Biochemist: The target is the PaaI family thioesterase from Colibacter massiliensis, and the binder is a 92-residue minibinder. Structures and outcomes alike are computed, not measured: each change is judged by how well a structure prediction model rates the resulting interface.
Target sequence: MVEEICGAEADLQQSPLDRYIGFAVHEADEKKVRLRFFNESHGWDNPNGTTCGGIFYTMAASAMKKACLMKGKRVHLSDMAVNHLRPGFADMCITVEAEVIHDGRTTMLALCDFYDDKGKYLAHGKGTFLVKPTGEGEAD
Starting binder sequence: RIVDKVAEKADKDPDLFAALIAFISDNVGRLVAAIEDPGDYDDIIDALHDLLHAKTGQELVDAYDALAALSSNIERVMEEIFQDFYDQYINN

Predicted structure:
């Protein structure tokens, strides 16, 4: 659904939750990752008629984790916060843009930002990630 | 000014710069709470975007100045945030 409306260019490995909600990867390289989401017909609204805040948290985690993967790191989320600055409305494409700002050996720090399809700034997120071990017995 | 001191140090140290942006990000709530005039909200939110995306000391100072120019209360809170960062991460 979101791929059909918002477009999608790359198929990074998506979690079952990403597929269920319908997050689409729009753009991905070492500098940034963009995911898109479409709240079709108010299906993902909170009781006040705007896109549920939990969608933003889920998108933030997904986008920032993928940004770490684009840096060659497999990670798990340690902590995250999202600041909701403007409401996200139904029947528009919401984009999250994520980038890594600290690419460490054991930890990664990423930021993300949310925009509506008119370019309005909706939310800001930050996440800290722990780098997964590369495996037992690696020589390098 | 404290922003100049912080920007000078952060511009020389990429890890410190990342820590600064993370610290600002953790304090977005303080900035939003300091908005006195609802008519300033959109301008302040858009200027905050520029601060959070600063990549150099100069960009940081420019974004800081743009935010501070919008409201004296925002300027005061920004000074407090940058002083807190300086005390905690630079002069500790």
């Amino acid at each position: 659904m979101v791929e059909e409306i918002c477009g999608a260019e790359a198929d990074l490995q998506q979690s079952p939750l990403d597929r269920y909600i319908g997050f689409a990867v729009h753009e991905a390289d070492e500098k940034k990752v963009r995911l898109r989401f479409f709240n079709e017909s108010h299906g993902w609204d909170n009781p006040n008629g705007t896109t549920c805040g939990g969608i933003f948290y889920t998108m933030a985690a997904s986008a920032m984790k993928k940004a770490c993967l684009m840096k060659g790191k497999r990670v798990h989320l340690s902590d995250m916060a999202v600041n909701h600055l403007r409401p996200g409305f139904a029947d528009m494409c919401i984009t999250v843009e994520a980038e890594v700002i600290h690419d460490g050996r054991t930890t990664m720090l990423a930021l993300c930002d949310f925009y509506d399809d008119k370019g309005k700034y909706l939310a800001h997120g930050k996440g800290t990630f722990l780098v997964k071990p590369t495996g037992e017995g690696e020589a390098d | 000014r404290i922003v100049d001191k912080v920007a000078e140090k952060a511009d020389k140290d990429p890890d410190l710069f990342a820590a600064l942006i993370a610290f600002i990000s953790d304090n977005v709530g303080r900035l939003v709470a300091a908005i006195e005039d609802p008519g300033d909200y959109d301008d302040i939110i858009d200027a905050l975007h520029d601060l959070l995306h600063a990549k150099t000391g100069q960009e940081l100072v420019d974004a800081y100045d743009a935010l501070a120019a919008l409201s004296s209360n925002i300027e005061r809170v920004m000074e407090e945030i940058f002083q807190d960062f300086y005390d905690q991460y630079i002069n500790n």
The first step is L20V/I45V, which trims one aliphatic side chain on binder helix 2 and another on helix 3. What is the effect?

Structural biologist: The pair is predicted to improve binding, so both replacements are carried forward. The contacts don't say why. Position 20 has no steady target contact with either residue. I45 packs on the target's L85, R86 and Y121, and the smaller V45 keeps only L85 and R86.

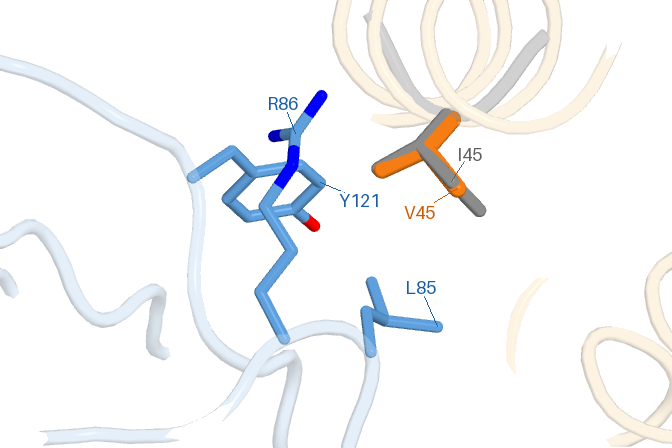
Close-up of I45V, with the old side chain gray, the new one orange and the target's L85, R86 and Y121 blue. In every panel, a dashed line is a polar contact in that particular model; only those that persist from model to model count as bonds in the text.

Biochemist: Now A18T/V45I. Position 18 is on helix 2, and the second replacement restores the starting residue at 45. How does the pair fare?

Structural biologist: The predicted effect is positive, and T18 and I45 join V20 in the working design. A18 only packs on the target's I101. T18 keeps that packing, and its side chain also hydrogen-bonds to the I101 backbone. I45 regains Y121. Either gain could contribute, perhaps because threonine adds a polar group at little cost in size, but the step doesn't separate them.

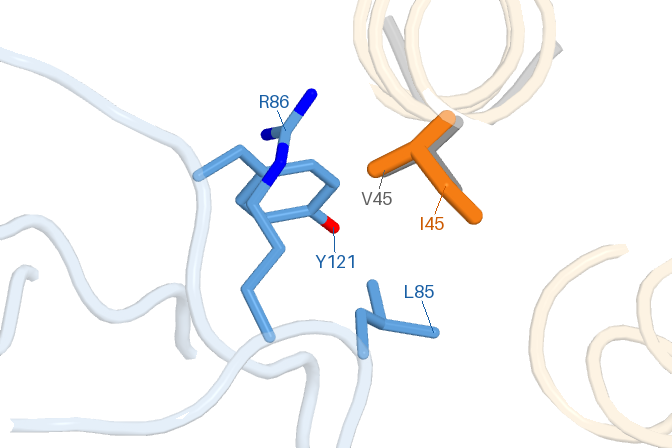
Close-up of V45I beside the target's L85, R86 and Y121.

Biochemist: The next step is V28K/D42W. V28 is on helix 2 and D42 on helix 3. What does it do?

Structural biologist: It is computed to be highly unfavorable, and the working design stays as it was. V28 packs on the target's N83. D42 forms a salt bridge with the target's R86, plus a hydrogen bond from its own backbone. With both replaced, the model no longer places either residue confidently, so there are no new contacts to read. Losing the negative charge opposite R86 is a likely part of the problem.

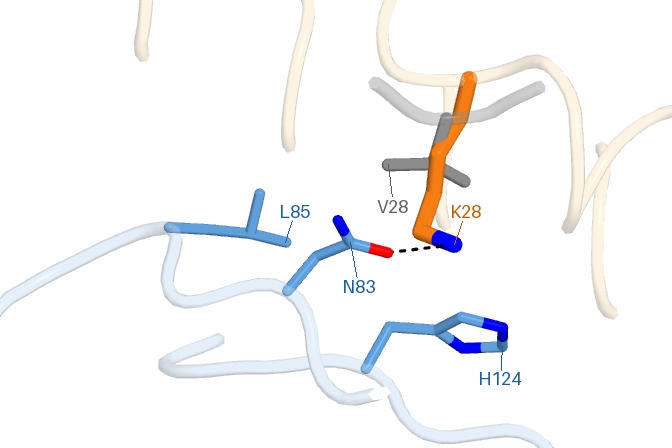
Close-up of V28K near the target's N83, L85 and H124.

Biochemist: S25V/D26E/V28N changes three neighbors on helix 2, and D26E keeps the charge. What is the outcome?

Structural biologist: The predicted effect is strongly negative, so all three are dropped. S25's side chain hydrogen-bonds to the target's H124, which valine cannot do. V25 still packs there, and its backbone bonds to N83. E26 stays against the target's K126 but loses D26's salt bridge, while N28 still packs on N83. The lost polar contacts probably matter, though their shares can't be separated.

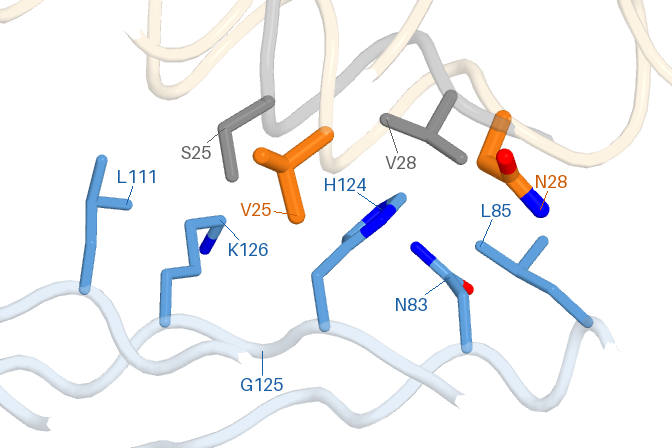
Close-up of S25V and V28N near the target's N83, L85, L111, H124, G125 and K126.

Biochemist: Then S25G/K55E. One replacement removes a side chain on helix 2, and the other reverses a charge in a loop. Does the interface tolerate them?

Structural biologist: No, the pair is predicted to impair binding badly, and neither is kept. G25 has no side chain to reach H124, leaving only a backbone hydrogen bond to the target's N83. K55 had a salt bridge with the target's E99, and E55 makes no steady contact. Two negative charges would be expected to repel each other there.

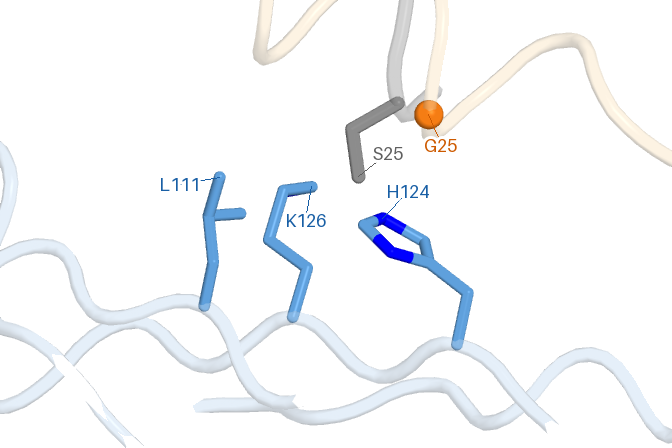
Close-up of S25G near the target's L111, H124 and K126.

Biochemist: A22E/V32P is also on helix 2. A22 lies at the edge of the target's I101, L109 and K126, and V32 is close to L85. What happens?

Structural biologist: It is computed to be highly unfavorable, and the working design is unchanged. Yet E22 gains contacts, packing on L109 and K126 and forming a salt bridge with K126. P32 sits about where V32 did, just within reach of L85. Since proline tends to disrupt helices, V32P may be the costly part, but the contacts can't confirm it.

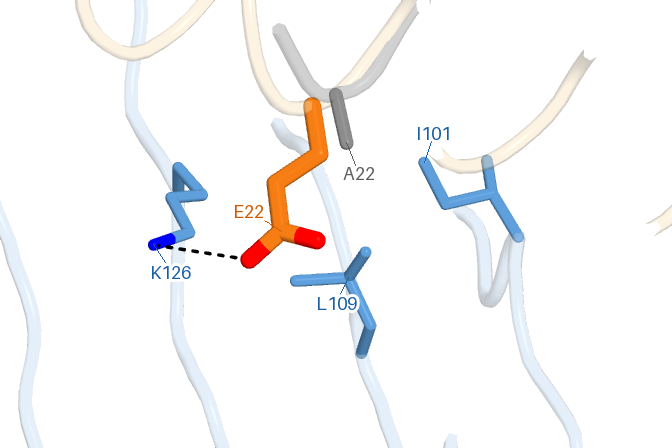
Close-up of A22E beside the target's I101, L109 and K126.

Biochemist: Y41F/D42N makes two small changes on helix 3: one hydroxyl removed and one charge neutralized. Are they small in effect?

Structural biologist: They aren't; the predicted effect is strongly negative, and both are rejected. Y41's side chain hydrogen-bonds to the backbone of the target's L85 and packs on that residue. F41 has no hydroxyl to make the bond and only grazes L85 and R86. N42 still hydrogen-bonds to R86, but a neutral side chain cannot form a salt bridge.

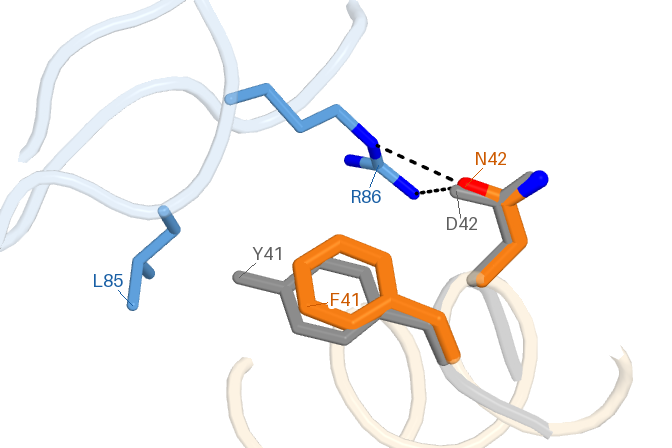
Close-up of Y41F and D42N beside the target's L85 and R86.

Biochemist: A22R/D42T puts a long, positive side chain on helix 2 and a short, neutral one on helix 3. How does it turn out?

Structural biologist: This pair is predicted to impair binding by a wide margin, so A22 and D42 stay. R22 does find partners, a salt bridge with the target's D79 and a hydrogen bond to T128. Meanwhile the binder's D26 loses its salt bridge with K126, and T42 hardly meets R86. The new contacts apparently don't repay the lost charge pairs.

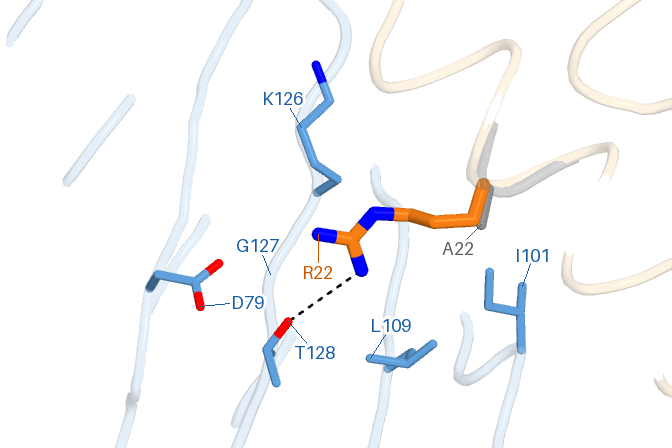
Close-up of A22R near the target's D79, I101, L109, K126, G127 and T128.

Biochemist: H49Q/H53Y replaces two histidines on helix 3. What is the prediction?

Structural biologist: It is strongly unfavorable, and both histidines remain. The contacts offer little explanation. Q49 still hydrogen-bonds to the target's Y115 and packs on Y115 and Y121, as H49 did. Y53 keeps H53's hydrogen bond to D113 and its packing there, and adds L111. The one recorded loss is elsewhere, the backbone hydrogen bond from the binder's D42 to R86.

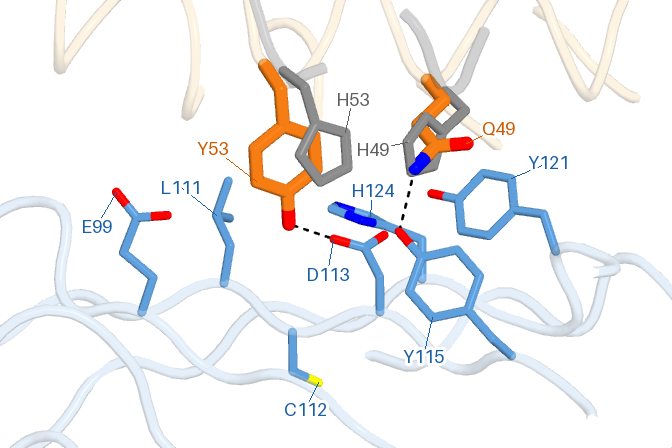
Close-up of H49Q and H53Y near the target's E99, L111, C112, D113, Y115, Y121 and H124.

Biochemist: A22E/D26Y/I45L brings glutamate back to position 22, alongside an aromatic at 26 and a reshaped aliphatic at 45. Better or worse?

Structural biologist: Worse: the predicted effect is negative, and none of the three is carried forward. E22 now packs only on L109. Y26 packs on K126 and hydrogen-bonds to the target's D79, but it has no charge to replace D26's salt bridge. L45 keeps L85 and R86 and loses Y121. The binder's D46 also loses its salt bridge with R86, so no single replacement can be blamed.

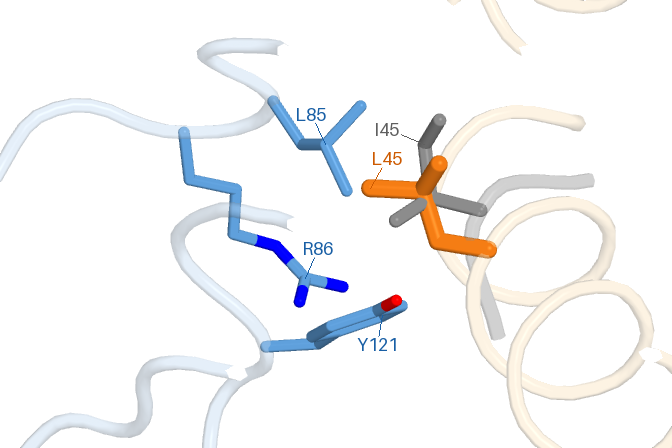
Close-up of I45L beside the target's L85, R86 and Y121.

Biochemist: T18A/G29P/G39E returns position 18 to alanine and fills two glycines, one on helix 2 and one on helix 3. What follows?

Structural biologist: The step is computed to be unfavorable, so T18 and both glycines stay. A18 still packs on I101 but has no hydroxyl to bond to its backbone. P29 packs on the target's N83, which G29 hardly reached, and position 39 has no steady contact either way. Several contacts appear elsewhere, so the tally doesn't account for the result. A proline within helix 2 is one plausible cost.

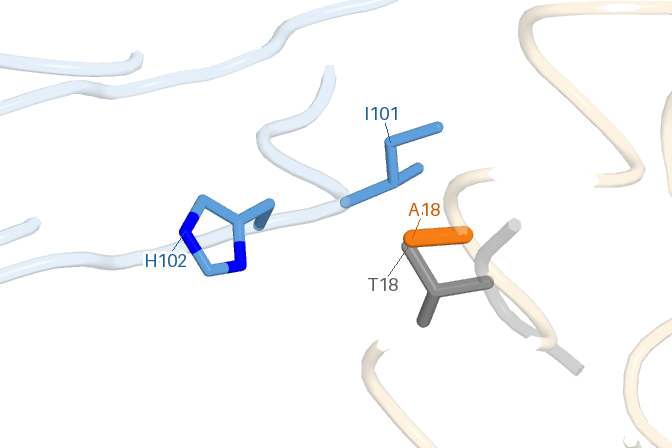
Close-up of T18A beside the target's I101 and H102.

Biochemist: S25T/L52A keeps a hydroxyl at 25 and cuts back a leucine on helix 3. Does the hydroxyl suffice?

Structural biologist: Not in this combination, which is predicted to impair binding severely; both are discarded. T25 loses S25's contacts with H124, packing on K126 while its backbone bonds to N83. L52 also packs on H124, whereas A52 only skims L111. H124 thus loses both partners, and alanine is probably too small to fill leucine's place.

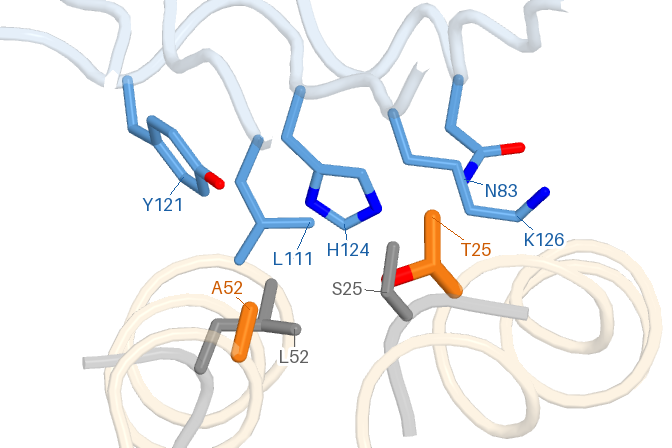
Close-up of S25T and L52A near the target's N83, L111, Y121, H124 and K126.

Biochemist: T18R/D42W tests a bulky residue at each of two contact positions. What is the verdict?

Structural biologist: The predicted effect is negative, and the working design stands. R18 keeps both the packing on I101 and the hydrogen bond to its backbone. W42 packs on R86 but, being uncharged, gives up the salt bridge, and the backbone bond goes too. The binder's K55 also loses its salt bridge with E99. The missing charge at 42 is the simplest explanation, though not an isolated one.

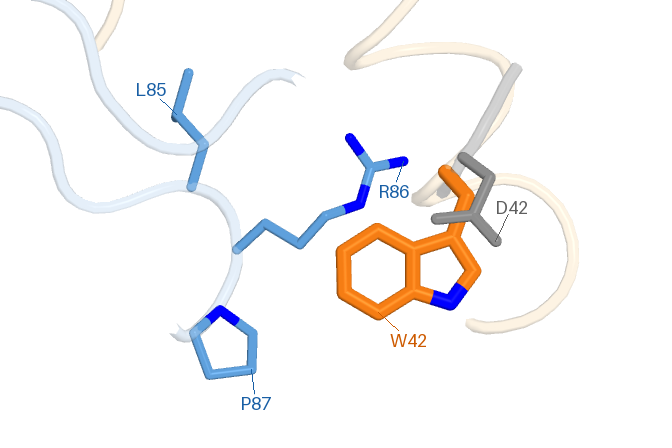
Close-up of D42W beside the target's L85, R86 and P87.

Biochemist: Y41T/D46E shortens one helix 3 side chain and lengthens another without altering its charge. What does that do?

Structural biologist: It is predicted to impair binding, so Y41 and D46 are retained. T41 has no steady target contact; it is polar, but probably too short to reach L85 as Y41 does. E46 preserves D46's salt bridge with R86. D42's backbone bond to R86 is lost as well.

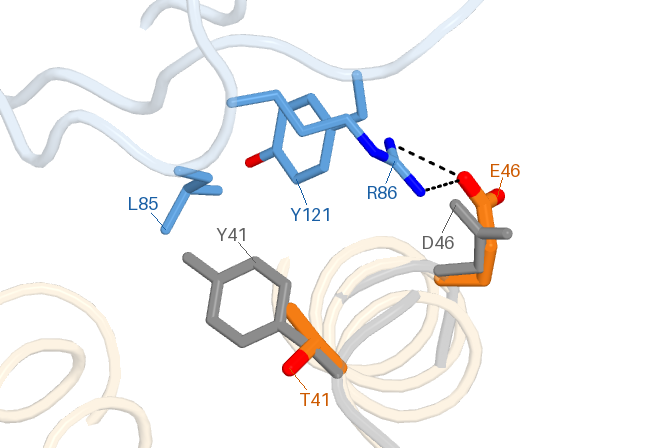
Close-up of Y41T and D46E near the target's L85, R86 and Y121.

Biochemist: Y41I/H49F makes two helix 3 positions purely hydrophobic. How does the model respond?

Structural biologist: Very unfavorably, and neither replacement is kept. I41 loses all steady contact with L85. F49 still packs on Y115 and Y121 but cannot hydrogen-bond to Y115. Contacts made by the binder's T18, D42 and K55 disappear too. Losing polar groups at both positions fits the result, without showing which matters more.

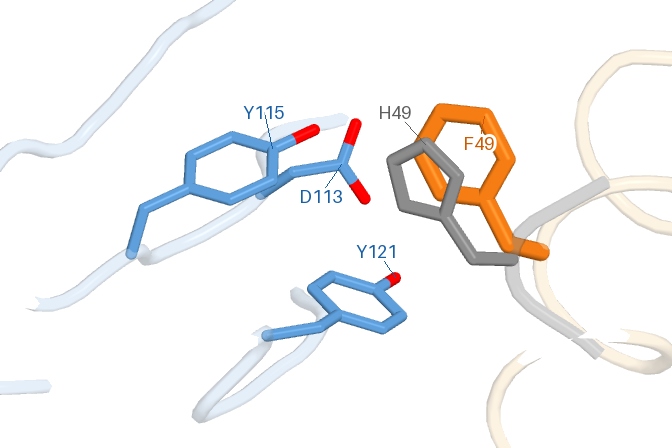
Close-up of H49F near the target's D113, Y115 and Y121.

Biochemist: D26M/I45L pairs leucine at 45 with an uncharged, flexible side chain at 26. What is the effect?

Structural biologist: The pair is computed to be unfavorable, and D26 and I45 remain. M26 just brushes K126 and has no charge for the salt bridge. L45 again keeps L85 and R86 but not Y121. The binder's D46 loses its salt bridge with R86, and T18 its bond to I101. The lost charge pairing probably contributes.

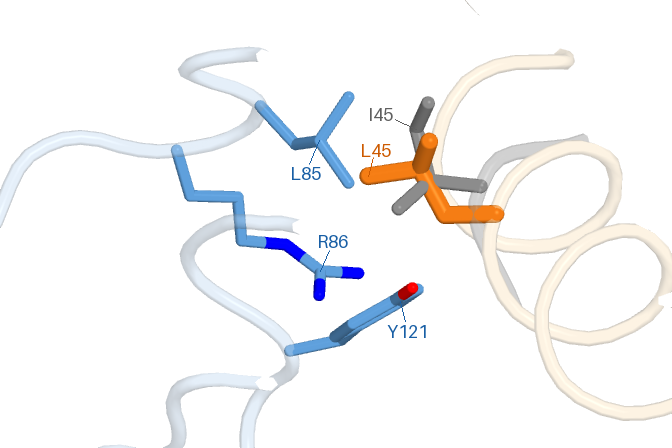
Close-up of I45L in the D26M/I45L step, with the target's L85, R86 and Y121.

Biochemist: Y41R/A47T/Q88R changes two helix 3 positions and one on helix 5. Only position 41 touches the target. Where does this lead?

Structural biologist: It is predicted to improve binding, and all three enter the working design. R41 still hydrogen-bonds to the L85 backbone through its side chain, though it gives up Y41's packing. Positions 47 and 88 have no steady contact before or after, and the binder's H53 stops packing on D113. The contacts therefore don't explain the gain, and R41 can't be given sole credit.

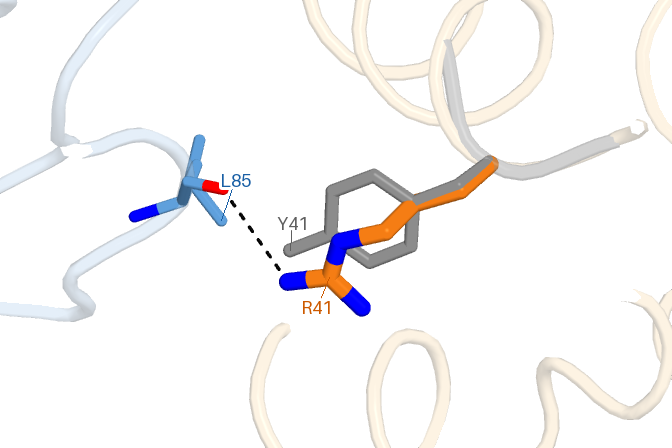
Close-up of Y41R beside the target's L85.

Biochemist: R41Y/D46G restores tyrosine at 41 and removes the side chain at 46. What now?

Structural biologist: The predicted effect is strongly negative, so R41 and D46 stay. Y41 recovers its packing on L85 and keeps the hydrogen bond. G46, however, has no side chain to pair with R86, and D42's backbone bond to R86 is lost too. The missing acid is a likely cause, although the change at 41 may add to it.

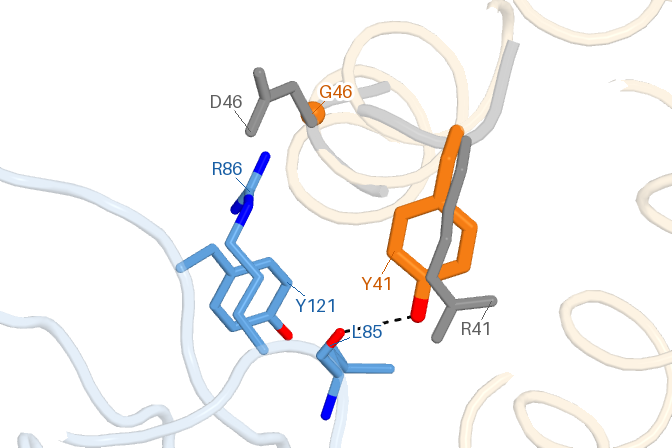
Close-up of R41Y and D46G near the target's L85, R86 and Y121.

Biochemist: G29A/I45F adds a methyl group on helix 2 and an aromatic ring on helix 3. Does the larger side chain at 45 help?

Structural biologist: Not here; the pair is predicted to impair binding, and both are rejected. A29 stays at the margin of N83, as G29 did. F45 packs on L85 and R86 but misses Y121, and R41 loses its hydrogen bond to L85. The ring may fit this spot poorly.

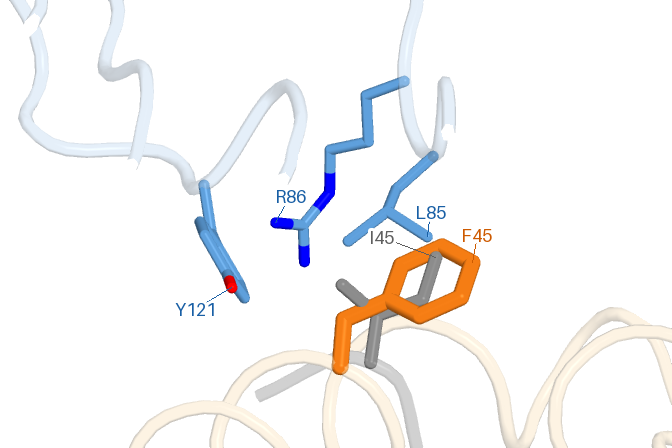
Close-up of I45F beside the target's L85, R86 and Y121.

Biochemist: Which design stands at the end, and how does it differ from the start?

Structural biologist: The best is the one reached with Y41R/A47T/Q88R. It carries A18T, L20V, Y41R, A47T and Q88R, with I45 back to its starting identity, and is predicted to be far better than the starting design.
Final binder sequence: RIVDKVAEKADKDPDLFTAVIAFISDNVGRLVAAIEDPGDRDDIIDTLHDLLHAKTGQELVDAYDALAALSSNIERVMEEIFQDFYDRYINN

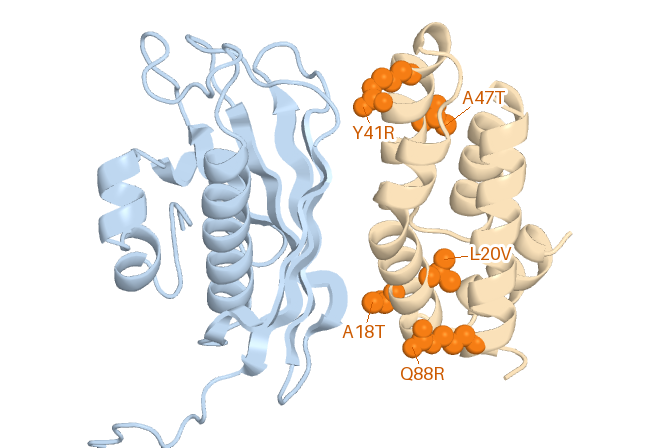
The whole final complex, target pale blue and binder pale orange, with side chains that differ from the start as orange spheres.

Biochemist: What does this target want from a binder?

Structural biologist: The predictions favor two helices with well-placed polar and charged groups around modest hydrophobic contacts. On helix 3, keep acids at 42 and 46 facing the target's R86. Every step replacing D42 scores worse, and at 46 even glutamate, which keeps the salt bridge, comes in a losing pair. Position 41 favors a side chain long and polar enough to reach the L85 backbone: tyrosine and arginine do, while phenylalanine, threonine and isoleucine don't. At 45, isoleucine or valine is safer than leucine or phenylalanine. Keep H49, L52 and H53, though each is tested only once and in company.

On helix 2, keep serine at 25 for H124 and aspartate at 26 for K126; no substitute tried at either preserves those bonds. Threonine suits 18, and valine suits 28 better than lysine or asparagine, as far as combined steps can show. Avoid large charged residues at 22, even when they gain contacts, and proline within the helix. In the loop, K55 should stay positive opposite E99. Contact counts alone are a poor guide: some losing steps add contacts, and two of the improvements lose some.